# Shaping a nanobody against a PilZ domain protein

A loop phenylalanine is the landmark of this site on the target, a PilZ domain-containing protein from Sphingomonadaceae. Around its ring lie two histidines, a proline and several charged side chains.

Target sequence: MTDQGGSQITGAPQRRNAPRHKLFEPVTLHLSGIETRAHFLDLSSSGALVHSDAPPPPGAYVGVHAPSLETSGRVRWVNGKRFGIQFSQLLTVEVINKLIRPR

Starting nanobody: QVQLVESGGALVQPGGSLRLSCAASGFSVSSASLRWYRQAPGKEREWVAGMLPDPSVISYEDSVKGRFTISRDDARNTVYLQMNSLKPEDTAVYYCNVYLRRDYWGQGTQVTVSS

The two are predicted to dock like this:
């Protein structure tokens, strides 16, 4: 097996994209004073795949609430009843773990 | 009073099939967000499958997709998990879960996949 990095490397290791987690987690969306129910289907530190019977329009800024999460994000795309959001700030590992761990 | 009672767990050989049942009372399965979870020894409980009141909205964890099928029988008020092509890594206690303003859990049923 060939070992790369035979020269000494002193810098921080390269980071990969944050992992995606499949889940099925109920959340509440807030847009323009209206609450709607939704579910996270996929989650990373930077975003989520979301299902809703009443998806927000592309470009909308939505609040996102769950028992262990209060955040916001921008809707990047909508396809039928599914949409992708990009969170305003990266989720921490602790928040992600609370969402993927059942309560 | 909400109750969930799982059944159907057994010892099965790799490649085998099992059907788990979750008998629900105190609510209609057709009005709830339904989920199956599992917990292997020494591991955290993980989500396996989910179904919304709209039965066309179903999602699976990647390692079970194509092998497991969640379904429900509204007349019997029961949720099912059909498990095919079972593997040793599917060995776990399986839990039925419903979300009705909060989470409710069954007591679990043991599935063991071993030669």

Nobody has measured binding here, so every structure and outcome below is a computed prediction. Numbering runs sequentially along each chain and follows no antibody scheme. Substitutions are always in the nanobody, and each round is compared with the template, meaning the best design up to that point.

## CDR3 and the residues around the target's F24

Round 1 changes Y to D at position 99, and predicted affinity falls. In the template this CDR3 tyrosine rests against the target's P26, whereas the variant cannot be placed reliably. Aromatic rings pair well with proline, and a short carboxylate is probably a poor replacement.

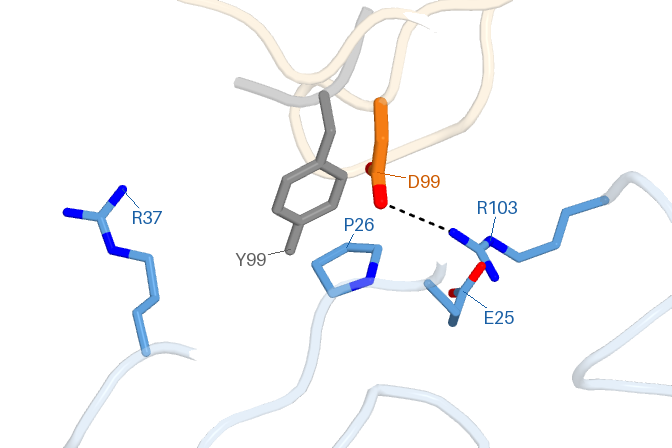
Y to D at position 99 near the target's E25, P26 and R37, with the old side chain gray, the new one orange and target residues blue. Here and below, any dashes link polar atoms that lie close in one sampled model; some don't hold up in repeat predictions, and the text doesn't count them.

Round 2 combines L to T at position 34 with G to D at position 50 and comes out behind in the prediction. Both original residues only graze the target's F24, and the new complex is uncertain. Aspartate may crowd the ring, or threonine may disturb the nanobody's core.

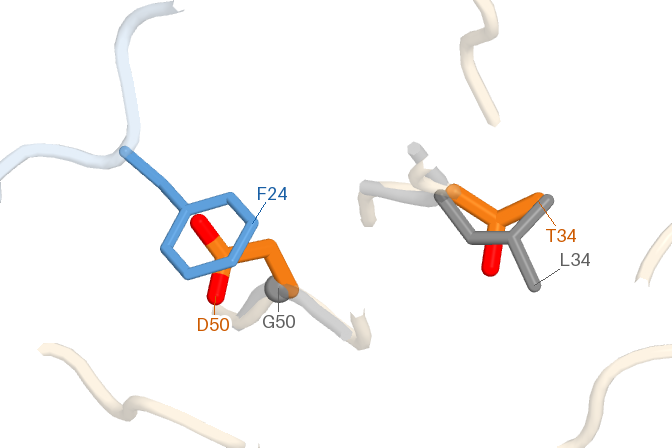
The substitutions at 34 and 50 beside the target's F24, overlaid on the template's pose.

With R to M at position 35 in round 3, the modelled interaction gets weaker. The arginine lies against the target's F24, hydrogen bonds to its backbone and forms a salt bridge with E25. Methionine offers length but neither polar interaction, which likely explains why no dependable pose emerges.

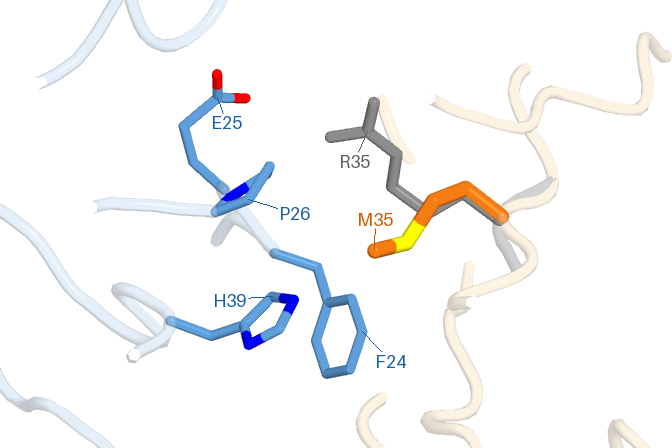
R to M at position 35, overlaid on the template's pose near the target's F24 and E25.

## CDR1 and the target's H39

Round 4, S to V at position 33, ranks lower. The serine hydrogen bonds to the target's H39, and the valine variant has no clear placement. Valine is branched and has no hydroxyl, so it presumably suits this polar spot poorly.

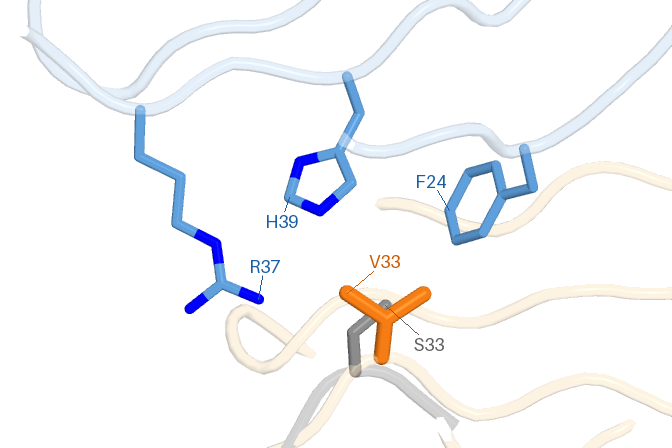
S to V at position 33, with the target's F24, R37 and H39.

Round 5 makes S to N at position 33 and D to E at position 54, and predicted affinity drops. The template's S33 bonds to the target's H39, while its D54 just brushes K81. Asparagine can hydrogen bond too, perhaps with the wrong geometry, but an uncertain pose leaves the cause open.

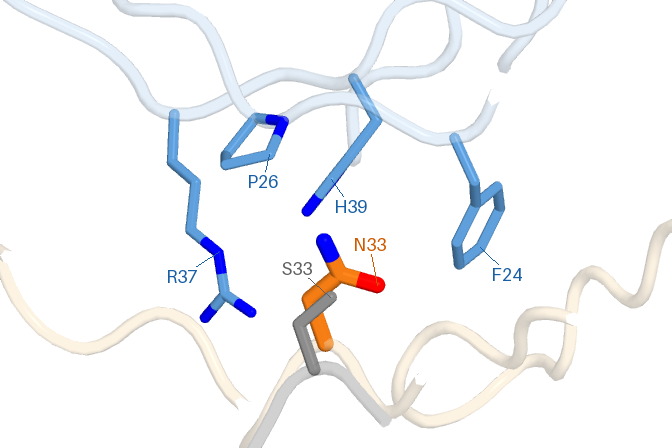
S to N at position 33 near the target's P26, R37 and H39.

In round 6, S to L at position 33 and L to M at position 34 weaken the modelled interaction. No trustworthy complex results. Leucine cannot supply the bond to the target's H39, a likelier problem than altering the faint contact between position 34 and F24.

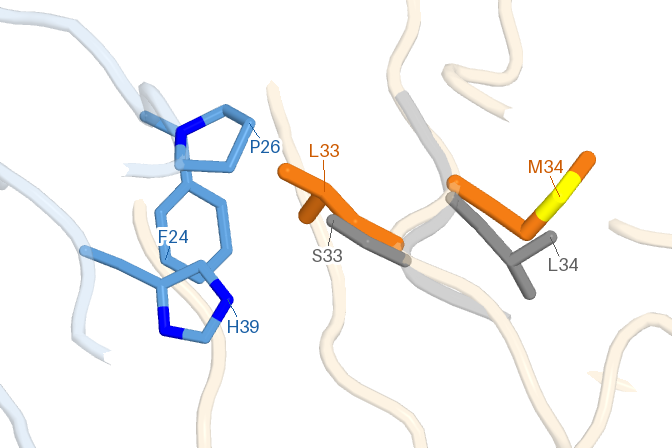
The substitutions at 33 and 34, with the target's F24, P26 and H39.

Round 7 pairs S to E at position 33 with Y to M at position 99, and the design ranks lower. It replaces the partners of the target's H39 and P26 at once, and the pose becomes doubtful. Either loss could account for the result.

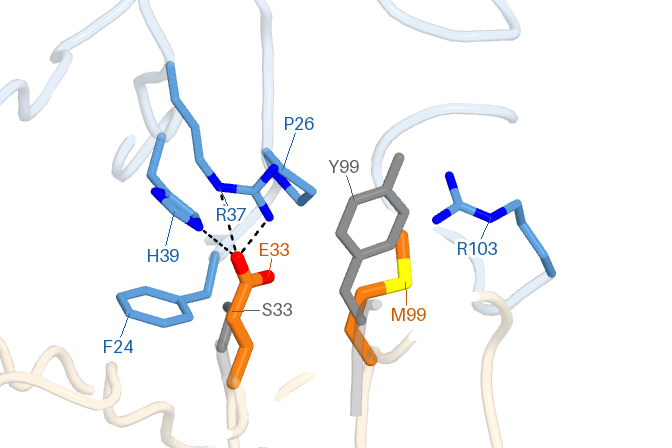
The substitutions at 33 and 99 near the target's P26 and H39.

## CDR2 and its neighbours across the target's strands

Round 8 introduces L to P at position 52 and Y to E at position 99, and it comes out behind in the prediction. The leucine had touched the target's F24, H39 and H51, and the tyrosine P26. The variant finds no settled position. Proline may distort CDR2, though an acid at 99 was already unfavourable alone.

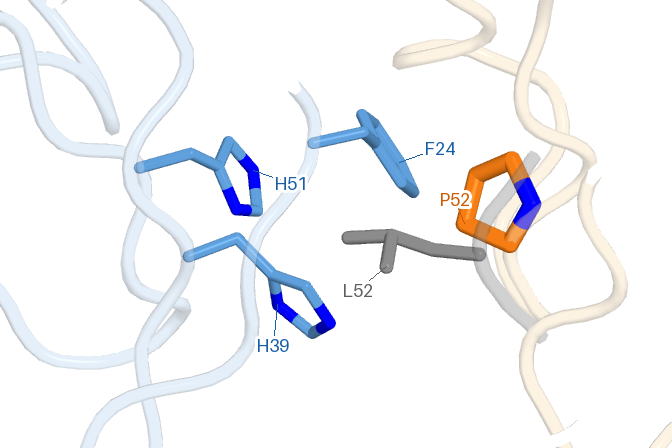
L to P at position 52, overlaid on the template's pose by the target's F24, H39 and H51.

Round 9 brings L to S at position 52 and L to S at position 100, and predicted affinity rises sharply. Of the leucine's three target partners, S52 keeps only F24, and position 100 has no consistent contact before or after.

The whole nanobody shifts. Its S33 reaches the target's P26, its V57 meets F24, and its Y60 makes a backbone hydrogen bond to K22. Meanwhile its R45 leaves the target's P102, and its W105 loses a bond to the backbone of R103. A smaller residue at 52 may let the surfaces seat better, but neither substitution is tested alone. Both carry forward in the new template.

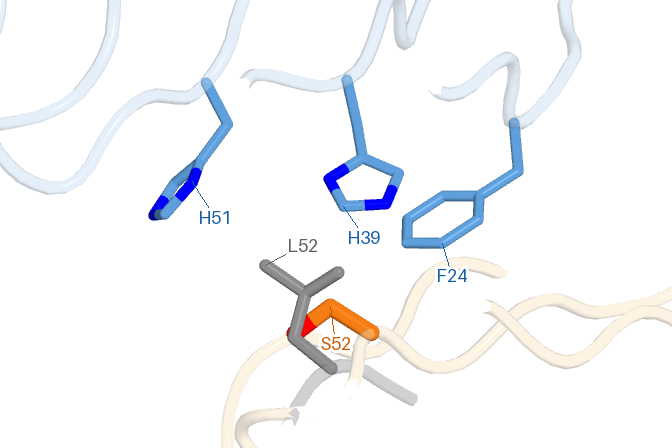
L to S at position 52, with the target's F24, H39 and H51.

Round 10 tries S to W at position 52 with P to Q at position 53 and ranks far lower. The template's S52 touches the target's F24 and its P53 leans on R37, but the variant cannot be positioned with confidence. Tryptophan may be too bulky, and losing proline may loosen the loop.

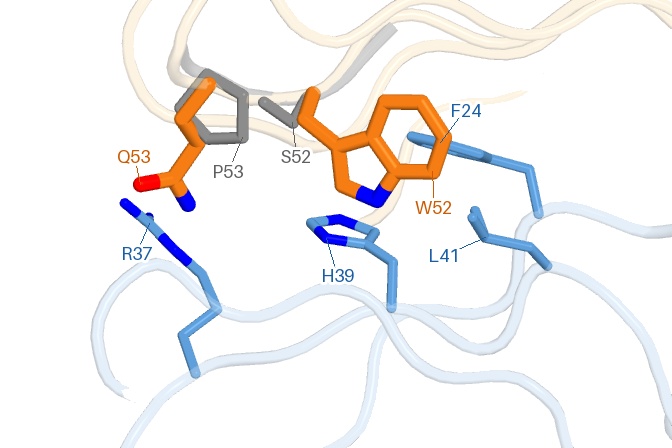
The substitutions at 52 and 53, overlaid on the template's pose near the target's F24, R37 and H39.

For round 11, G to S at position 50 and Y to N at position 99 make the modelled interaction much weaker. G50 skims the target's F24, and Y99 now contacts both P26 and P67. The variant's pose is unreliable, plausibly because asparagine cannot span both prolines, although the added serine may contribute.

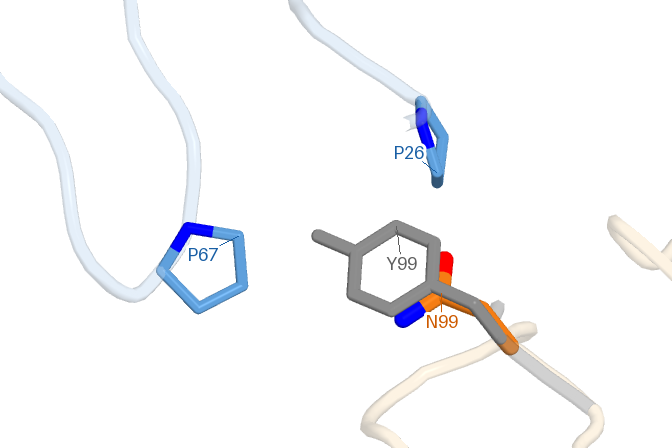
Y to N at position 99, overlaid on the template's pose beside the target's P26 and P67.

Round 12 changes P to Y at position 53, and predicted affinity falls. Tyrosine keeps the contact with the target's R37 and adds H39, so the contacts do not explain the decline. Proline may help by holding CDR2 in shape.

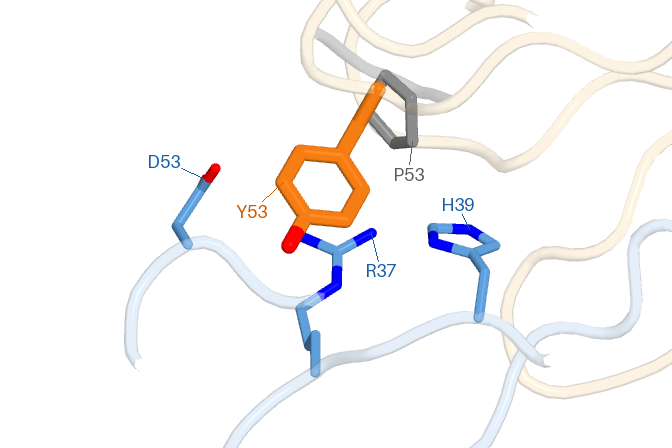
P to Y at position 53, with the target's R37, H39 and D53.

In round 13, S to L at position 33 comes out far behind in the prediction. Leucine keeps the target's P26 and adds F24 but gives up the H39 hydrogen bond. The nanobody's D62 gains contact with the target's K22, while its Y60 loses the bond to K22 and its Y99 leaves P67. Extra nonpolar contact apparently cannot make up for serine's small size and hydroxyl.

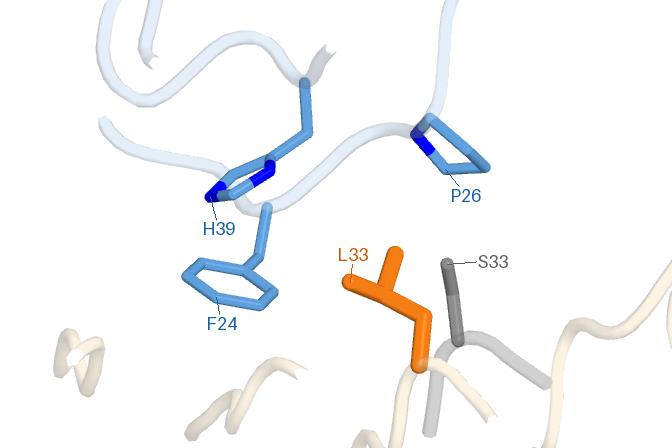
S to L at position 33 among the target's F24, P26 and H39.

## CDR2 at the target's R37 and D53, and the approach to F24

Round 14 makes D to E at position 54, and the design ranks higher. The aspartate sat near the like charge of the target's D53. Glutamate does too, but its extra methylene seems to provide the reach for a salt bridge with the target's R37.

The nanobody's S56 also gains a backbone hydrogen bond with the target's H51 and another bond to D53, and its V57 picks up L41, while its S52 leaves F24. This becomes the template. The same substitution was part of round 5, where the asparagine at 33 or the earlier pose may have masked its value.

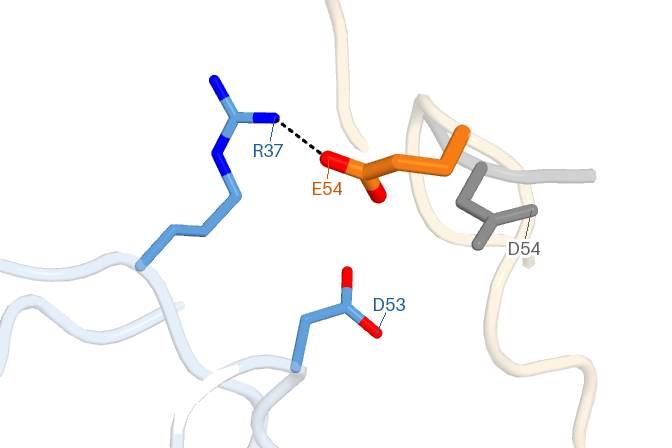
D to E at position 54, with the target's R37 and D53.

With G to L at position 50 and E to Y at position 54 in round 15, predicted affinity falls steeply and the pose is unresolved. Tyrosine cannot form the salt bridge to the target's R37, and leucine adds bulk where glycine only grazed F24. Both may matter.

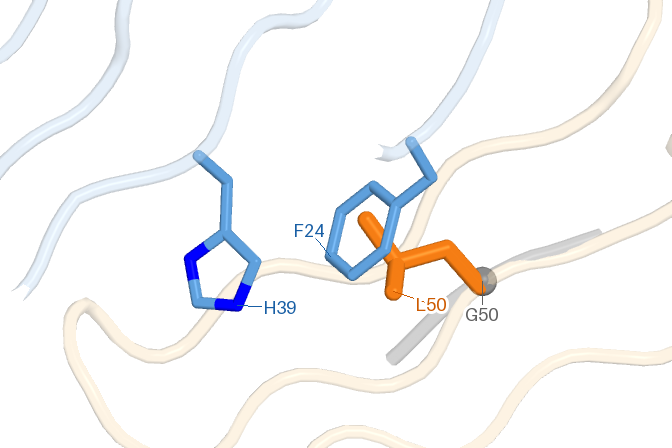
G to L at position 50, overlaid on the template's pose by the target's F24 and H39.

Round 16 combines S to R at position 56 with S to W at position 59 and ranks much lower. The template's S56 bonds to the target's H51 and D53, and its S59 sits against F24. Arginine could in principle pair with D53, yet no credible pose appears, suggesting that at least one large side chain does not fit.

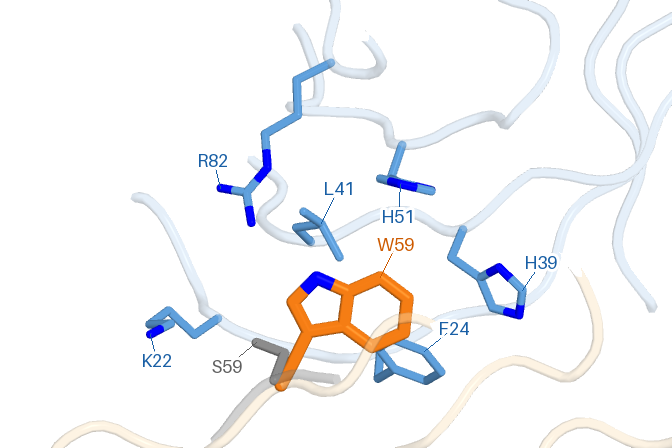
S to W at position 59, overlaid on the template's pose near the target's K22, F24 and H51.

In round 17, S to V at position 56 leaves the modelled interaction far weaker. The bonds to the target's H51 and D53 vanish, and valine finds no lasting partner. The nanobody's P53, V57 and Y60 also let go of the target's R37, L41 and K22 respectively. Contacts gained by its S52, P55 and W105 do not compensate, so the serine probably helps anchor the loop.

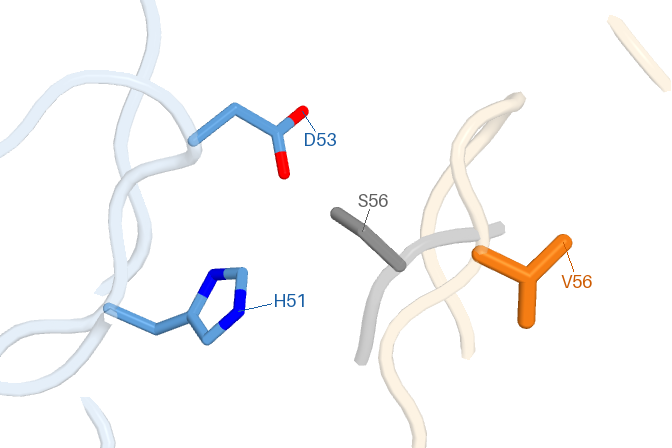
S to V at position 56, with the target's H51 and D53.

Round 18 makes R to L at position 35 and G to M at position 50, and it comes out far behind in the prediction. Leucine cannot reproduce arginine's bonds to the target's E25 and F24 backbone, and methionine may crowd the ring that glycine skirted. The complex is again poorly defined.

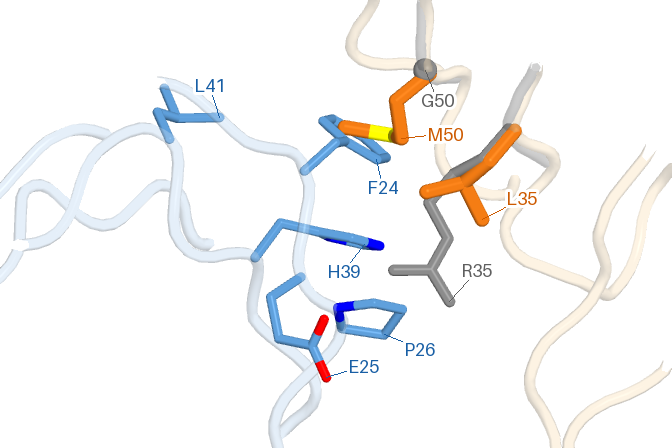
The substitutions at 35 and 50, overlaid on the template's pose near the target's F24 and E25.

## The whole interface

The best design is the round 14 template, carrying L to S at position 52, D to E at position 54 and L to S at position 100. It ranks far higher than the start, with a confidently predicted interface.

Its sequence: QVQLVESGGALVQPGGSLRLSCAASGFSVSSASLRWYRQAPGKEREWVAGMSPEPSVISYEDSVKGRFTISRDDARNTVYLQMNSLKPEDTAVYYCNVYSRRDYWGQGTQVTVSS

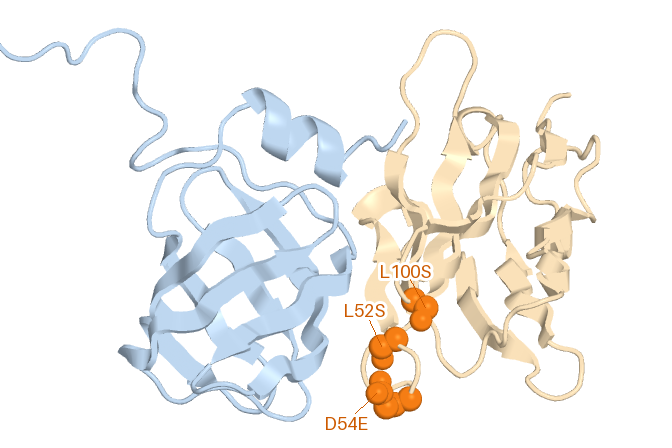
The whole complex, with the target pale blue, the nanobody pale orange and side chains that differ from the start as orange spheres.

The predictions favor surrounding the target's F24 with the nanobody's R35, W47, V57 and S59, with the arginine also pairing with E25. They favor small hydroxyl side chains at 33 and 56, facing the target's H39 and D53, and a tyrosine at 99 against P26 and P67. In CDR2, proline at 53 and glutamate at 54 suit the target's R37. Serines at 52 and 100 are supported only as a pair.

The framework completes the modelled interface, although these positions were never varied. Its Y37 and W105 touch the target's P102, its E44 pairs with R101, and its Y60 and D62 engage K22.

The predictions argue against making 33, 35 or 56 nonpolar, or removing the ring at 99. Enlarging 50, 52 or 59 also looks risky, though that evidence comes only from combined substitutions. Overall, they favor compact side chains with well-placed polar groups over added bulk.